The surface covered by the binder lay on an RNA-binding S4 domain-containing protein from Eubacteriales Family XIII. Incertae Sedis. It included a hydrophobic helical face (Ala32, Leu35, Ala36, Phe39), a strand running from Tyr58 to Tyr61, a loop from Ser65 to Asp68, a second helix bearing Ser82 and Ile85, and the strand residues Asn235 and Arg237.

Target sequence: MDKQQLLSGRVSDLSRQCWNGDYLTHTNFLSASELADFFQMAGHQHSPGLSTFNGTPYVVYGGRSNFDRGIVFFLPSYMTASQLISDEASGQGEIQLVLAEPVNSKYADPLTHRDYLGAMMNLGIERNLIGDILVDSETGRACIFCTGEGSRVIAGELVQVKHTTIKCRIIPPDQCDIAESTRKITGTVASLRLDSILTTVWNMSRGKAQALIQGEKVTVNGRLITSSSFEPGENDRISVRGFGKFVFLGVEGSTRKGRLKVIISLFI

The binder was a nanobody of 116 residues, with this starting sequence: QLQLVESGGGLVQAGGSLRLSCTASGSFFVMGWFRQGPGKEREFVAYIIIFIGLTYYADSVKGRFTISRDNAKNTLYLQMNSLKSEDTAVYYCAASVAFALYMDVWGKGTRVTVSS

The two are predicted to dock like this:
């Protein structure tokens, strides 16, 4: 059974349970690609002001204003979308925030998103219990959006990332104090191939970039792309597992030899 | 705190075009355009789910209007082509931190008048 069939079955069951029982049901955290698949299944052309799946109202929320990973909530008759969002943002619902920080920042490793995620995976924590992870590269502090179950496990078990001792506490999602940072990258490429763009962003070999793309590690706007020759469009969001994400801002011009000057906003 | 500021409204002849802009002061999961014509209820025009670029349009504007976004400028656009007199309305930019039945943040609106 493939991932799309499992998602379809899960959201169908949850929406029916909510409709029949008139109580809140929800998924765990869905990836960007799973959310894109969900929106495709839900269809939006009939009721953009009435978000329903098989007749059941839903809300998609990830605990922050600019989430990549989110939960689909199916709403019972007595609950408004506004009430749900307010409850979730204030820590009164399913989404919780774990603030993880080095005990002694002076001696901390330079910690990244990959380091935190890897540590949690090594503890056996299911990925679907974890939402967005925001890391302050200067301090090594992280805000980890997660389910209630995820928060209890992370707060109880995550004591080390790389060689750095970590302390954790659970706080409301709306008290997250780490914002995403970006850095502008410019470069030149012979053509707008996805593999060429990746080599520009992270200074990797063309072969490495092709391996990541063909190895199903690269998404564009939440959709898996396996063609190394895919041409990103202006403002496409590109995510590479193990490396990070960026926005392709477009082409600013060309060189005298006809190479294209590209501009990228890298999330750091 | 969170603000949306529209611009680009004006008077245009039927069959003409206008481009509306909406600059956001914060980050959102979904942004969109709504409009309210004289004596009518506010109605949906288009929205875009920001991180995946998926767009949706009201049937009355499909094929004529295009919603788009410049992530670097945090600006939402509505390109309106082949304008008709029934497109006359105050156009509102709206946004939400979640995908839901409503938008939490609204602009003040920009007036579009299509003369026949």
């Amino acid at each position: 059974m493939d991932k799309q069939q499992l998602l379809s079955g899960r959201v169908s069951d949850l929406s029916r349970q909510c409709w029949n029982g008139d109580y809140l049901t929800h998924t765990n955290f869905l990836s960007a690609s799973e959310l894109a698949d969900f929106f495709q299944m839900a269809g939006h052309q009939h009721s953009p002001g009435l978000s329903t799946f098989n007749g059941t109202p839903y809300v998609v929320y990830g605990g922050r204003s600019n989430f990549d990973r989110g939960i689909v909530f199916f709403l019972p008759s007595y609950m408004t979308a506004s009430q749900l969002i307010s409850d979730e943002a204030s820590g009164q619902g399913e989404i919780q925030l774990v603030l993880a920080e080095p005990v002694n920042s002076k001696y901390a490793d330079p910690l990244t998103h990959r380091d935190y995620l890897g540590a949690m995976m090594n503890l056996g924590i299911e990925r679907n219990l974890i939402g967005d992870i925001l890391v302050d590269s200067e301090t090594g502090r992280a805000c980890i959006f997660c389910t209630g179950e995820g928060s209890r496990v992370i707060a109880g078990e995550l004591v080390q990332v790389k060689h750095t001792t970590i302390k954790c506490r659970i706080i409301p999602p709306d008290q997250c104090d780490i914002a995403e940072s970006t850095r502008k990258i410019t470069g030149t490429v012979a053509s707008l191939r996805l593999d060429s763009i990746l080599t520009t962003v992270w200074n990797m070999s063309r072969g490495k970039a092709q391996a990541l793309i063909q190895g199903e590690k690269v998404t564009v706007n939440g959709r898996l792309i396996t063609s190394s020759s895919f041409e990103p469009g202006e403002n496409d969001r590109i995510s590479v597992r193990g490396f990070g994400k960026f926005v392709f801002l477009g082409v600013e011009g060309s060189t005298r030899k006809g190479r294209l000057k590209v501009i990228i906003s890298l999330f750091i | 705190q969170l603000q949306l500021v529209e611009s680009g409204g004006g008077l245009v002849q039927a069959g003409g075009s206008l481009r509306l802009s909406c600059t956001a002061s914060g980050s959102f999961f979904v942004m969109g355009w709504f409009r309210q014509g004289p004596g009518k209820e506010r109605e949906f025009v288009a929205y875009i789910i920001i991180f995946i670029g998926l767009t949706y349009y009201a049937d009355s504007v499909k094929g004529r209007f295009t919603i788009s976004r410049d992530n670097a400028k945090n600006t939402l656009y509505l390109q309106m082509n082949s304008l008709k007199s029934e497109d006359t309305a105050v156009y509102y930019c709206a946004a939400s931190v979640a995908f839901a039945l409503y938008m939490d943040v609204w602009g003040k609106g920009t007036r579009v008048t299509v003369s026949s």

Every structure and every judgement of binding here came from computation rather than experiment. In each round, a script made one or more substitutions in the baseline, the best binder design up to that point, and the variant was compared with it.

## Round 1: F99V

The binder's Phe99 rested against target Phe39, Ser51, Tyr58 and Val60, and shared a backbone hydrogen bond with Val60. With F99V, the design ranked worse and could not be placed reliably on the target. Valine was probably too short to fill the space that the ring had occupied.

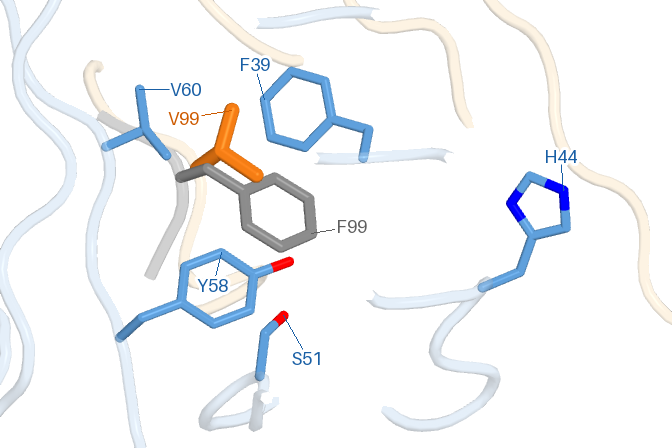
F99V is shown with target Phe39, Ser51, Tyr58 and Val60, with the old side chain gray, the new one orange and target residues blue. These views use one predicted model apiece and draw its polar contacts as dashes; the discussion ignores those that don't recur across predictions.

## Round 2: F28S

F28S removed a binder ring that only grazed target Ser65 and Asn66. The modelled interface deteriorated. Serine grazed the same residues, but contacts disappeared elsewhere, including the packing of binder Phe99 against target Val60. The ring may therefore have helped indirectly, by shaping its own loop.

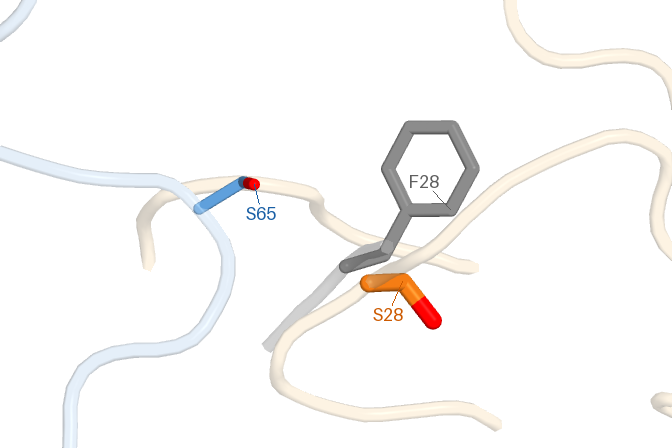
F28S is shown beside target Ser65.

## Round 3: L54V

Binder Leu54, which leaned on target Phe39, was shortened by L54V. The variant ranked lower. Valine kept no consistent contact with the target, and the hydrogen bond from binder Tyr47 to target His44 was lost. Reaching the target's Phe39 apparently required a longer side chain.

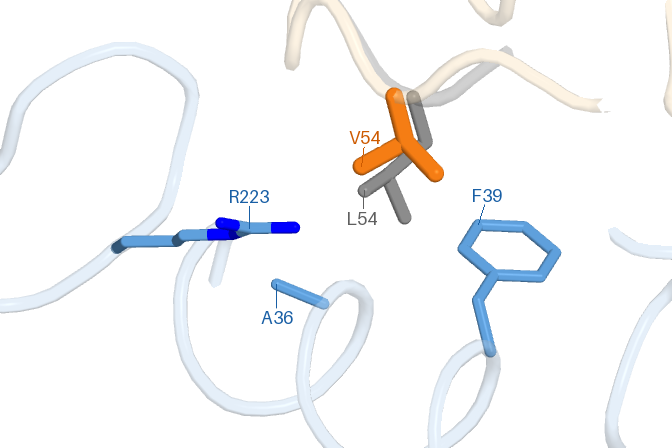
L54V is shown with target Ala36, Phe39 and Arg223.

## Round 4: F51N/Y56G/A98I

This round changed three binder residues: Phe51, which touched target Ala32, Leu35 and Arg237; Tyr56, which touched target His44; and Ala98, which touched target Tyr61 and Ile85. The design was predicted to bind worse. No dependable bound arrangement emerged, so the loss of either ring could not be separated from possible crowding at position 98.

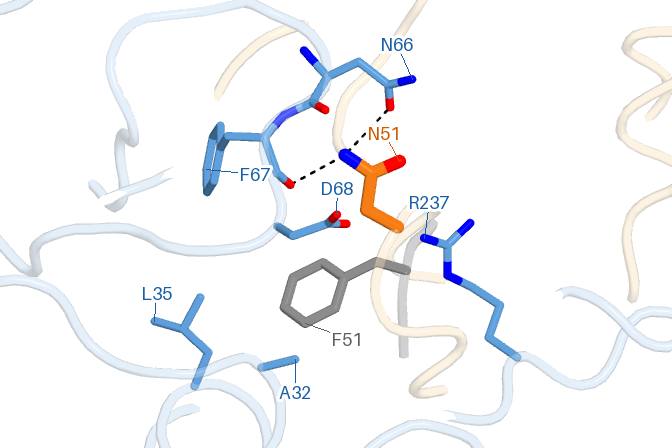
F51N is shown with target Ala32, Leu35, Asp68 and Arg237.

## Round 5: S27G

Before S27G, binder Ser27 lay against target Asn66 and hydrogen-bonded through its backbone to target Ser65. The ranking was essentially unchanged, and the starting design remained the baseline. Glycine retained only a faint contact with that target serine, suggesting that the original interactions had contributed little.

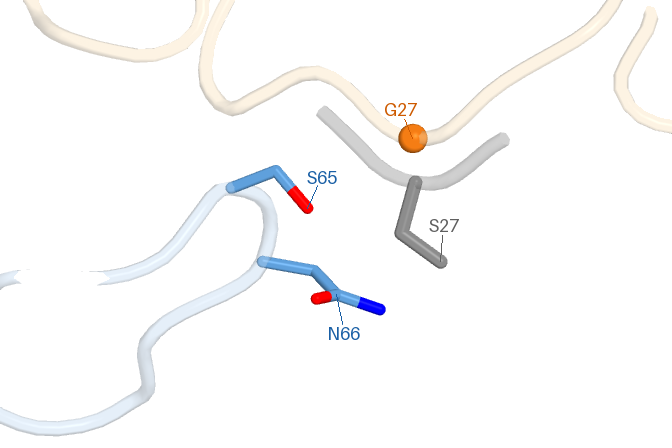
S27G is shown beside target Ser65 and Asn66.

## Round 6: L101D

L101D put a negative charge in place of a binder leucine that lightly brushed target Gly49, Leu50 and Ser51. The design ranked far better and became the baseline.

The backbone of the new Asp101 formed a hydrogen bond to target Ser51, while binder Tyr47 lost its bond to target His44. A poorly buried leucine gains little from its hydrophobicity, so aspartate may have suited this exposed position and helped the loop settle. The contacts alone did not explain the size of the gain.

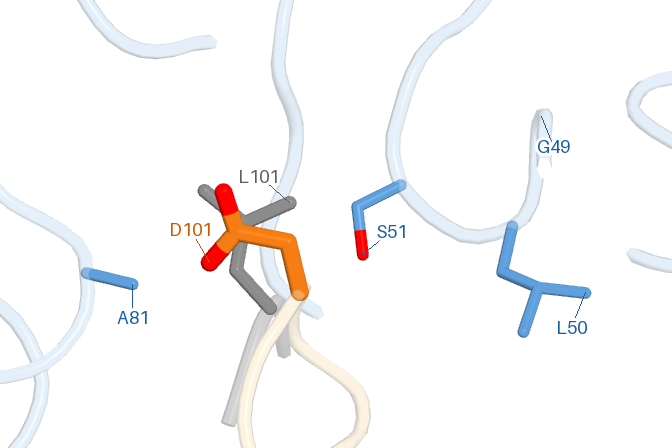
L101D is shown with target Gly49, Leu50, Ser51 and Ala81.

## Round 7: I52F

Binder Ile52, then in contact with target Ala36 and Gly222, was enlarged by I52F. The predicted effect was neutral, and the substitution was not kept. The ring additionally reached target Ala32, Leu35 and Phe39, but binder Ala100 lost its backbone hydrogen bond to target Ser51. The gains and the loss may have cancelled.

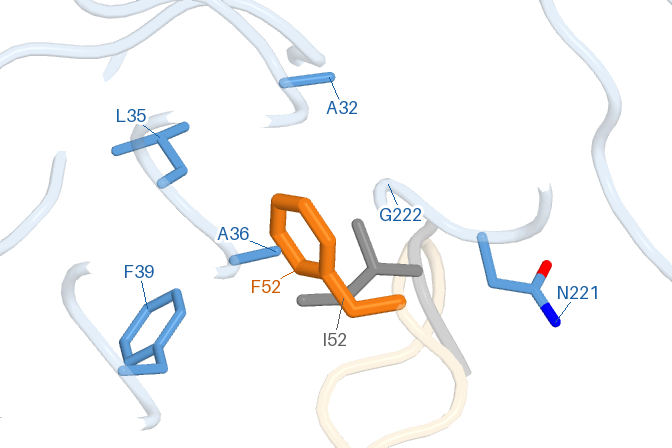
I52F is shown with target Ala32, Leu35, Ala36, Phe39 and Gly222.

## Round 8: A98V

A98V added two methyl groups where binder Ala98 met target Tyr61 and Ile85. The modelled interface deteriorated sharply. Valine touched the same pair, but binder Ser27 and Ala100 lost their backbone hydrogen bonds to target Ser65 and Ser51, respectively. With new contacts also appearing elsewhere, this suggested that a branched side chain in a tight space had shifted the nanobody.

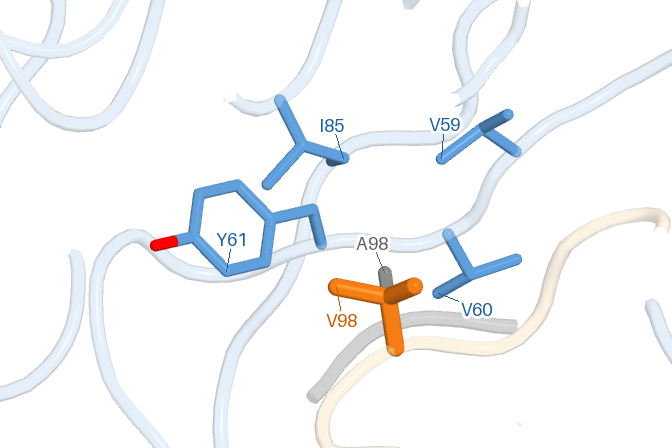
A98V is shown with target Val59, Val60, Tyr61 and Ile85.

## Round 9: V97T/F99H/D101N

These substitutions fell in one binder loop, where Val97 touched target Ser65, Phe99 sat against target Phe39, Tyr58 and Val60, and Asp101 bonded to target Ser51. The variant ranked far lower.

Threonine and histidine preserved their predecessors' contacts, and histidine added a hydrogen bond to target Ser51. Binder Asn101 lacked the aspartate's backbone bond and lay against target Gly49. A polar ring in a hydrophobic site or the loss of charge could have been responsible, but neither was tested alone.

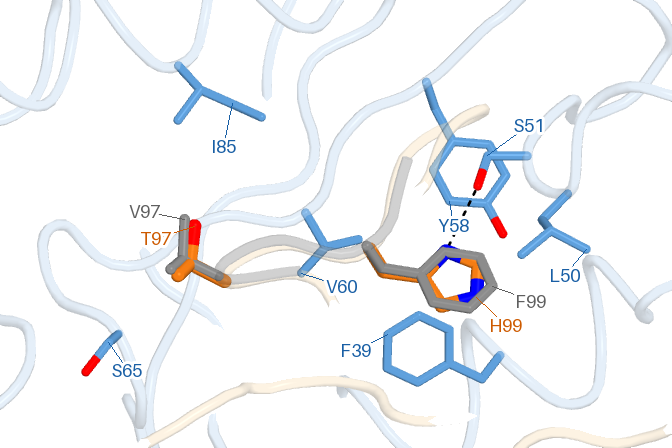
V97T/F99H is shown with target Phe39, Ser51, Tyr58, Val60 and Ser65.

## Round 10: A98Q/F99I/D101M

Here the binder gave up Ala98, beside target Tyr61 and Ile85, along with the Phe99 ring against target Phe39, Tyr58 and Val60, and the Asp101 bonded to target Ser51. The predicted effect was strongly negative. The nanobody's position became too uncertain for contacts to be read. Enlarging residue 98 and removing the ring at 99 echoed earlier unfavorable single substitutions, although their shares here were unknown.

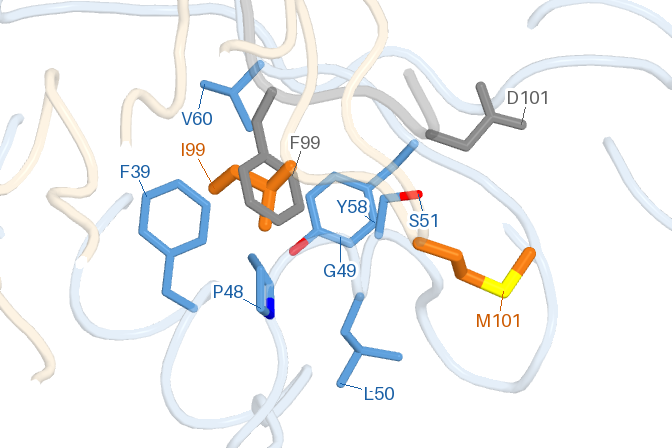
F99I/D101M is shown with target Phe39, Gly49, Ser51, Tyr58 and Val60.

## Round 11: F51N

F51N was now made alone. Binder Phe51 lay against target Ala32, Asp68 and Arg237, with a backbone hydrogen bond to the arginine. The design was predicted to bind better, and the substitution joined L101D in the baseline.

Asparagine hydrogen-bonded to the target's Asp68 and Arg237 and to the backbone of its Asn66 and Phe67. An amide both donates and accepts hydrogen bonds, which probably suited this polar patch better than a ring did. Its companions in round 4, or the different baseline, had evidently masked the benefit.

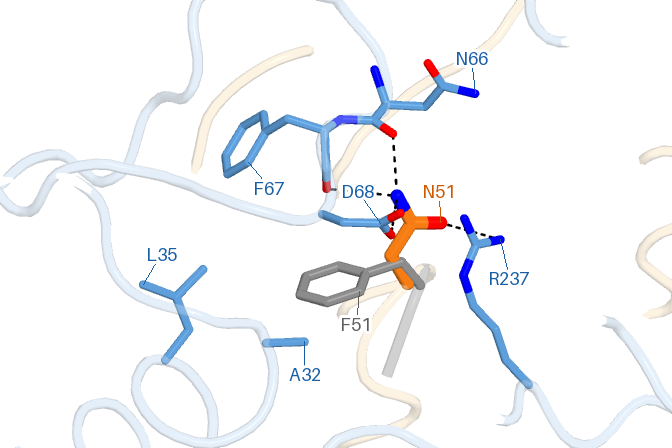
F51N is shown with target Asn66, Phe67, Asp68 and Arg237.

## Round 12: I52F/G53S/V97F

Before these substitutions, binder Ile52 touched target Leu35, Ala36 and Phe39, binder Gly53 skimmed target Asn221, and binder Val97 met target Ser65. The modelled interface improved, and all three were carried forward.

The new Phe52 extended its reach to target Ala32 and Gly222, the serine settled against target Asn221, and the ring at 97 stayed on target Ser65. Fuller packing was a plausible cause, but no single substitution could be credited, and I52F alone had been neutral on an earlier baseline.

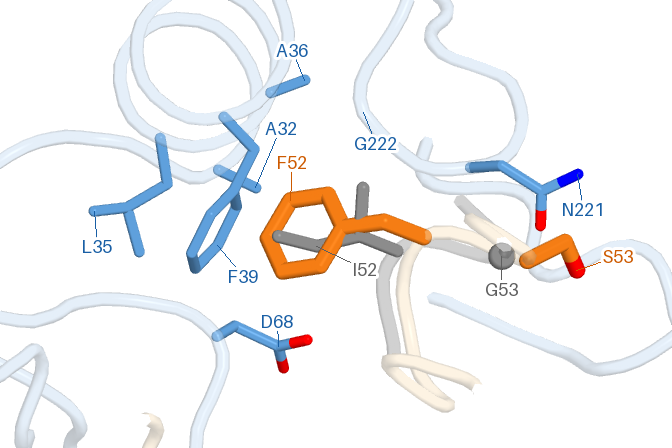
I52F/G53S is shown with target Ala32, Leu35, Ala36, Phe39, Asn221 and Gly222.

## Round 13: F28M/Y47W/F97M

Three aromatic binder residues were exchanged: Phe28, at the fringe of target Ser65 and Asn66; Tyr47, against target Ser47 and Pro48; and Phe97, against target Ser65. The variant ranked about level with the baseline and was not adopted.

Binder Met28 remained peripheral and Trp47 had no stable partner, while Met97 gained contacts with target Tyr61 and Ile85. These changes may have offset one another, or the positions may simply have been tolerant.

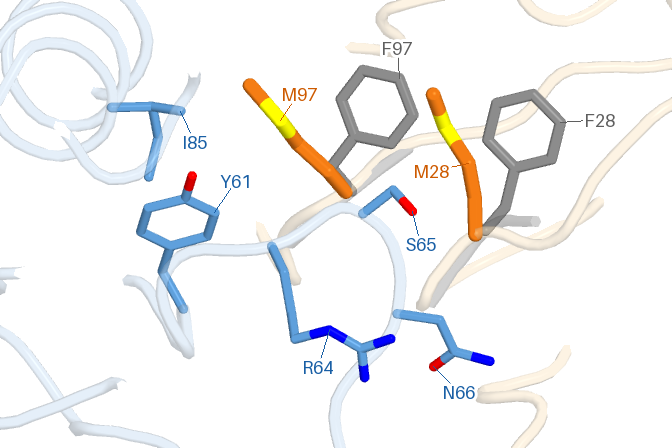
F28M/F97M is shown with target Tyr61, Ser65, Asn66 and Ile85.

## Round 14: L54M

L54M placed a longer, more flexible side chain where binder Leu54 met target Phe39. Predicted binding stayed about the same, so leucine was retained. Methionine preserved that contact and also reached target Ala36. Taken with round 3, this suggested that sufficient hydrophobic reach mattered more than exact shape.

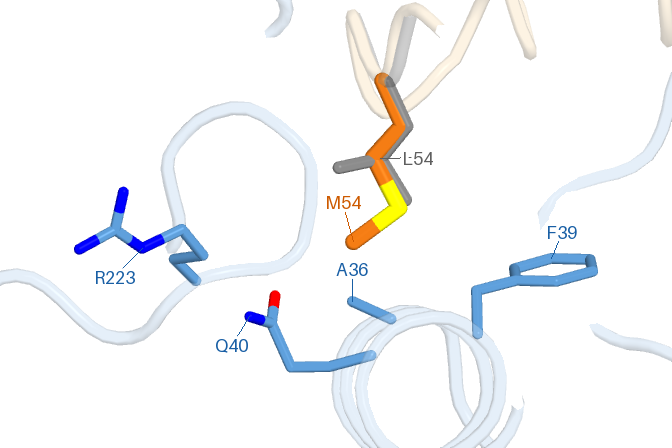
L54M is shown with target Ala36, Phe39, Gln40 and Arg223.

## Round 15: N51W/F97E/Y102Q

This round replaced binder Asn51, hydrogen-bonded to target Asn66, Phe67, Asp68 and Arg237; binder Phe97, on target Ser65; and binder Tyr102, on target Ala81, Ser82 and Ile85. The design ranked far worse.

Tryptophan touched target Asp68 and Arg237 without any of those hydrogen bonds, glutamate remained on target Ser65, and glutamine scarcely reached target Pro48 and Ser82. Losing the polar network and the helix packing probably both hurt, though the added charge could also have contributed.

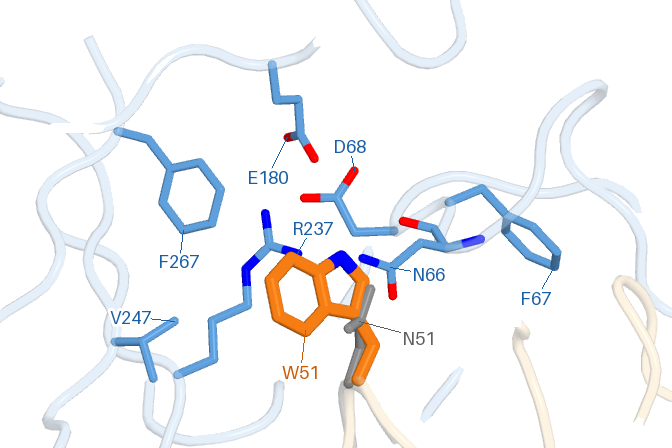
N51W is shown with target Asn66, Phe67, Asp68 and Arg237.

## Round 16: S27N/F52I/F99S

Binder Ser27 by now only brushed target Ser65 and Asn66. It was changed together with binder Phe52, which covered the target helix from Ala32 to Phe39, and binder Phe99, which sat against target Phe39, Tyr58 and Val60. The variant was predicted to bind far worse.

The asparagine remained marginal, and the isoleucine lost target Ala32, Leu35 and Gly222 while gaining Asn221. The serine at 99 kept the backbone bond to target Val60 but lost target Tyr58. Round 1 made F99S the likeliest cause, although this combination could not establish it.

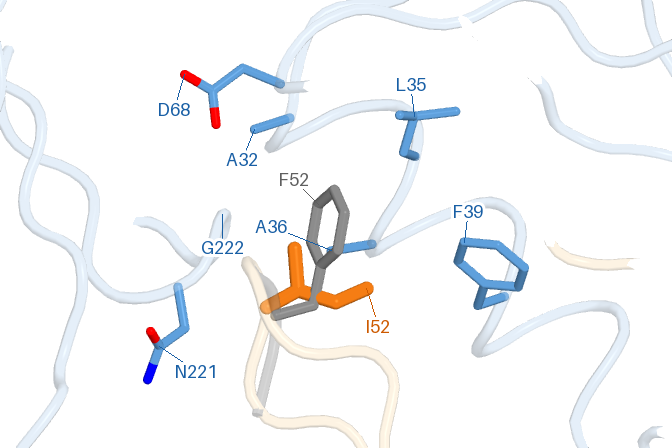
F52I is shown with target Ala32, Leu35, Ala36, Phe39, Asn221 and Gly222.

## The resulting design

The best design came from round 12. It carried F51N/I52F/G53S/V97F/L101D, ranked far better than the starting nanobody and had a confidently modelled interface.

Final sequence: QLQLVESGGGLVQAGGSLRLSCTASGSFFVMGWFRQGPGKEREFVAYIIINFSLTYYADSVKGRFTISRDNAKNTLYLQMNSLKSEDTAVYYCAASFAFADYMDVWGKGTRVTVSS

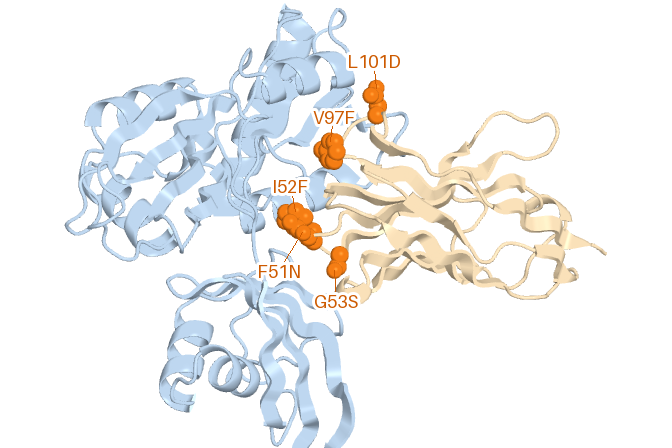
The whole final complex is shown with the target pale blue, the binder pale orange and the side chains that differ from the start as orange spheres.

The predictions favored a binder that surrounded target Phe39 with hydrophobic side chains, supplied here by its Phe29, Ile49, Phe52, Leu54 and Phe99. Phenylalanine was preferred at binder position 99, whose backbone paired with target Val60, as was a small alanine at 98, facing target Tyr61 and Ile85. Position 54 accepted leucine or methionine, position 52 accommodated isoleucine or phenylalanine, and binder Tyr102 covered the target helix around Ser82.

Around this core, the predictions favored small polar residues on the binder: asparagine at 51, bridging target Asp68 and Arg237, and aspartate at 101, which in the final model lay against target Gly49 without its earlier hydrogen bond. Binder positions 27 and 97 appeared more permissive. The changes to avoid, by the same calculations, were added bulk at 98, a smaller or more polar residue at 99, a shortened side chain at 54, serine at 28 and a large aromatic ring at 51.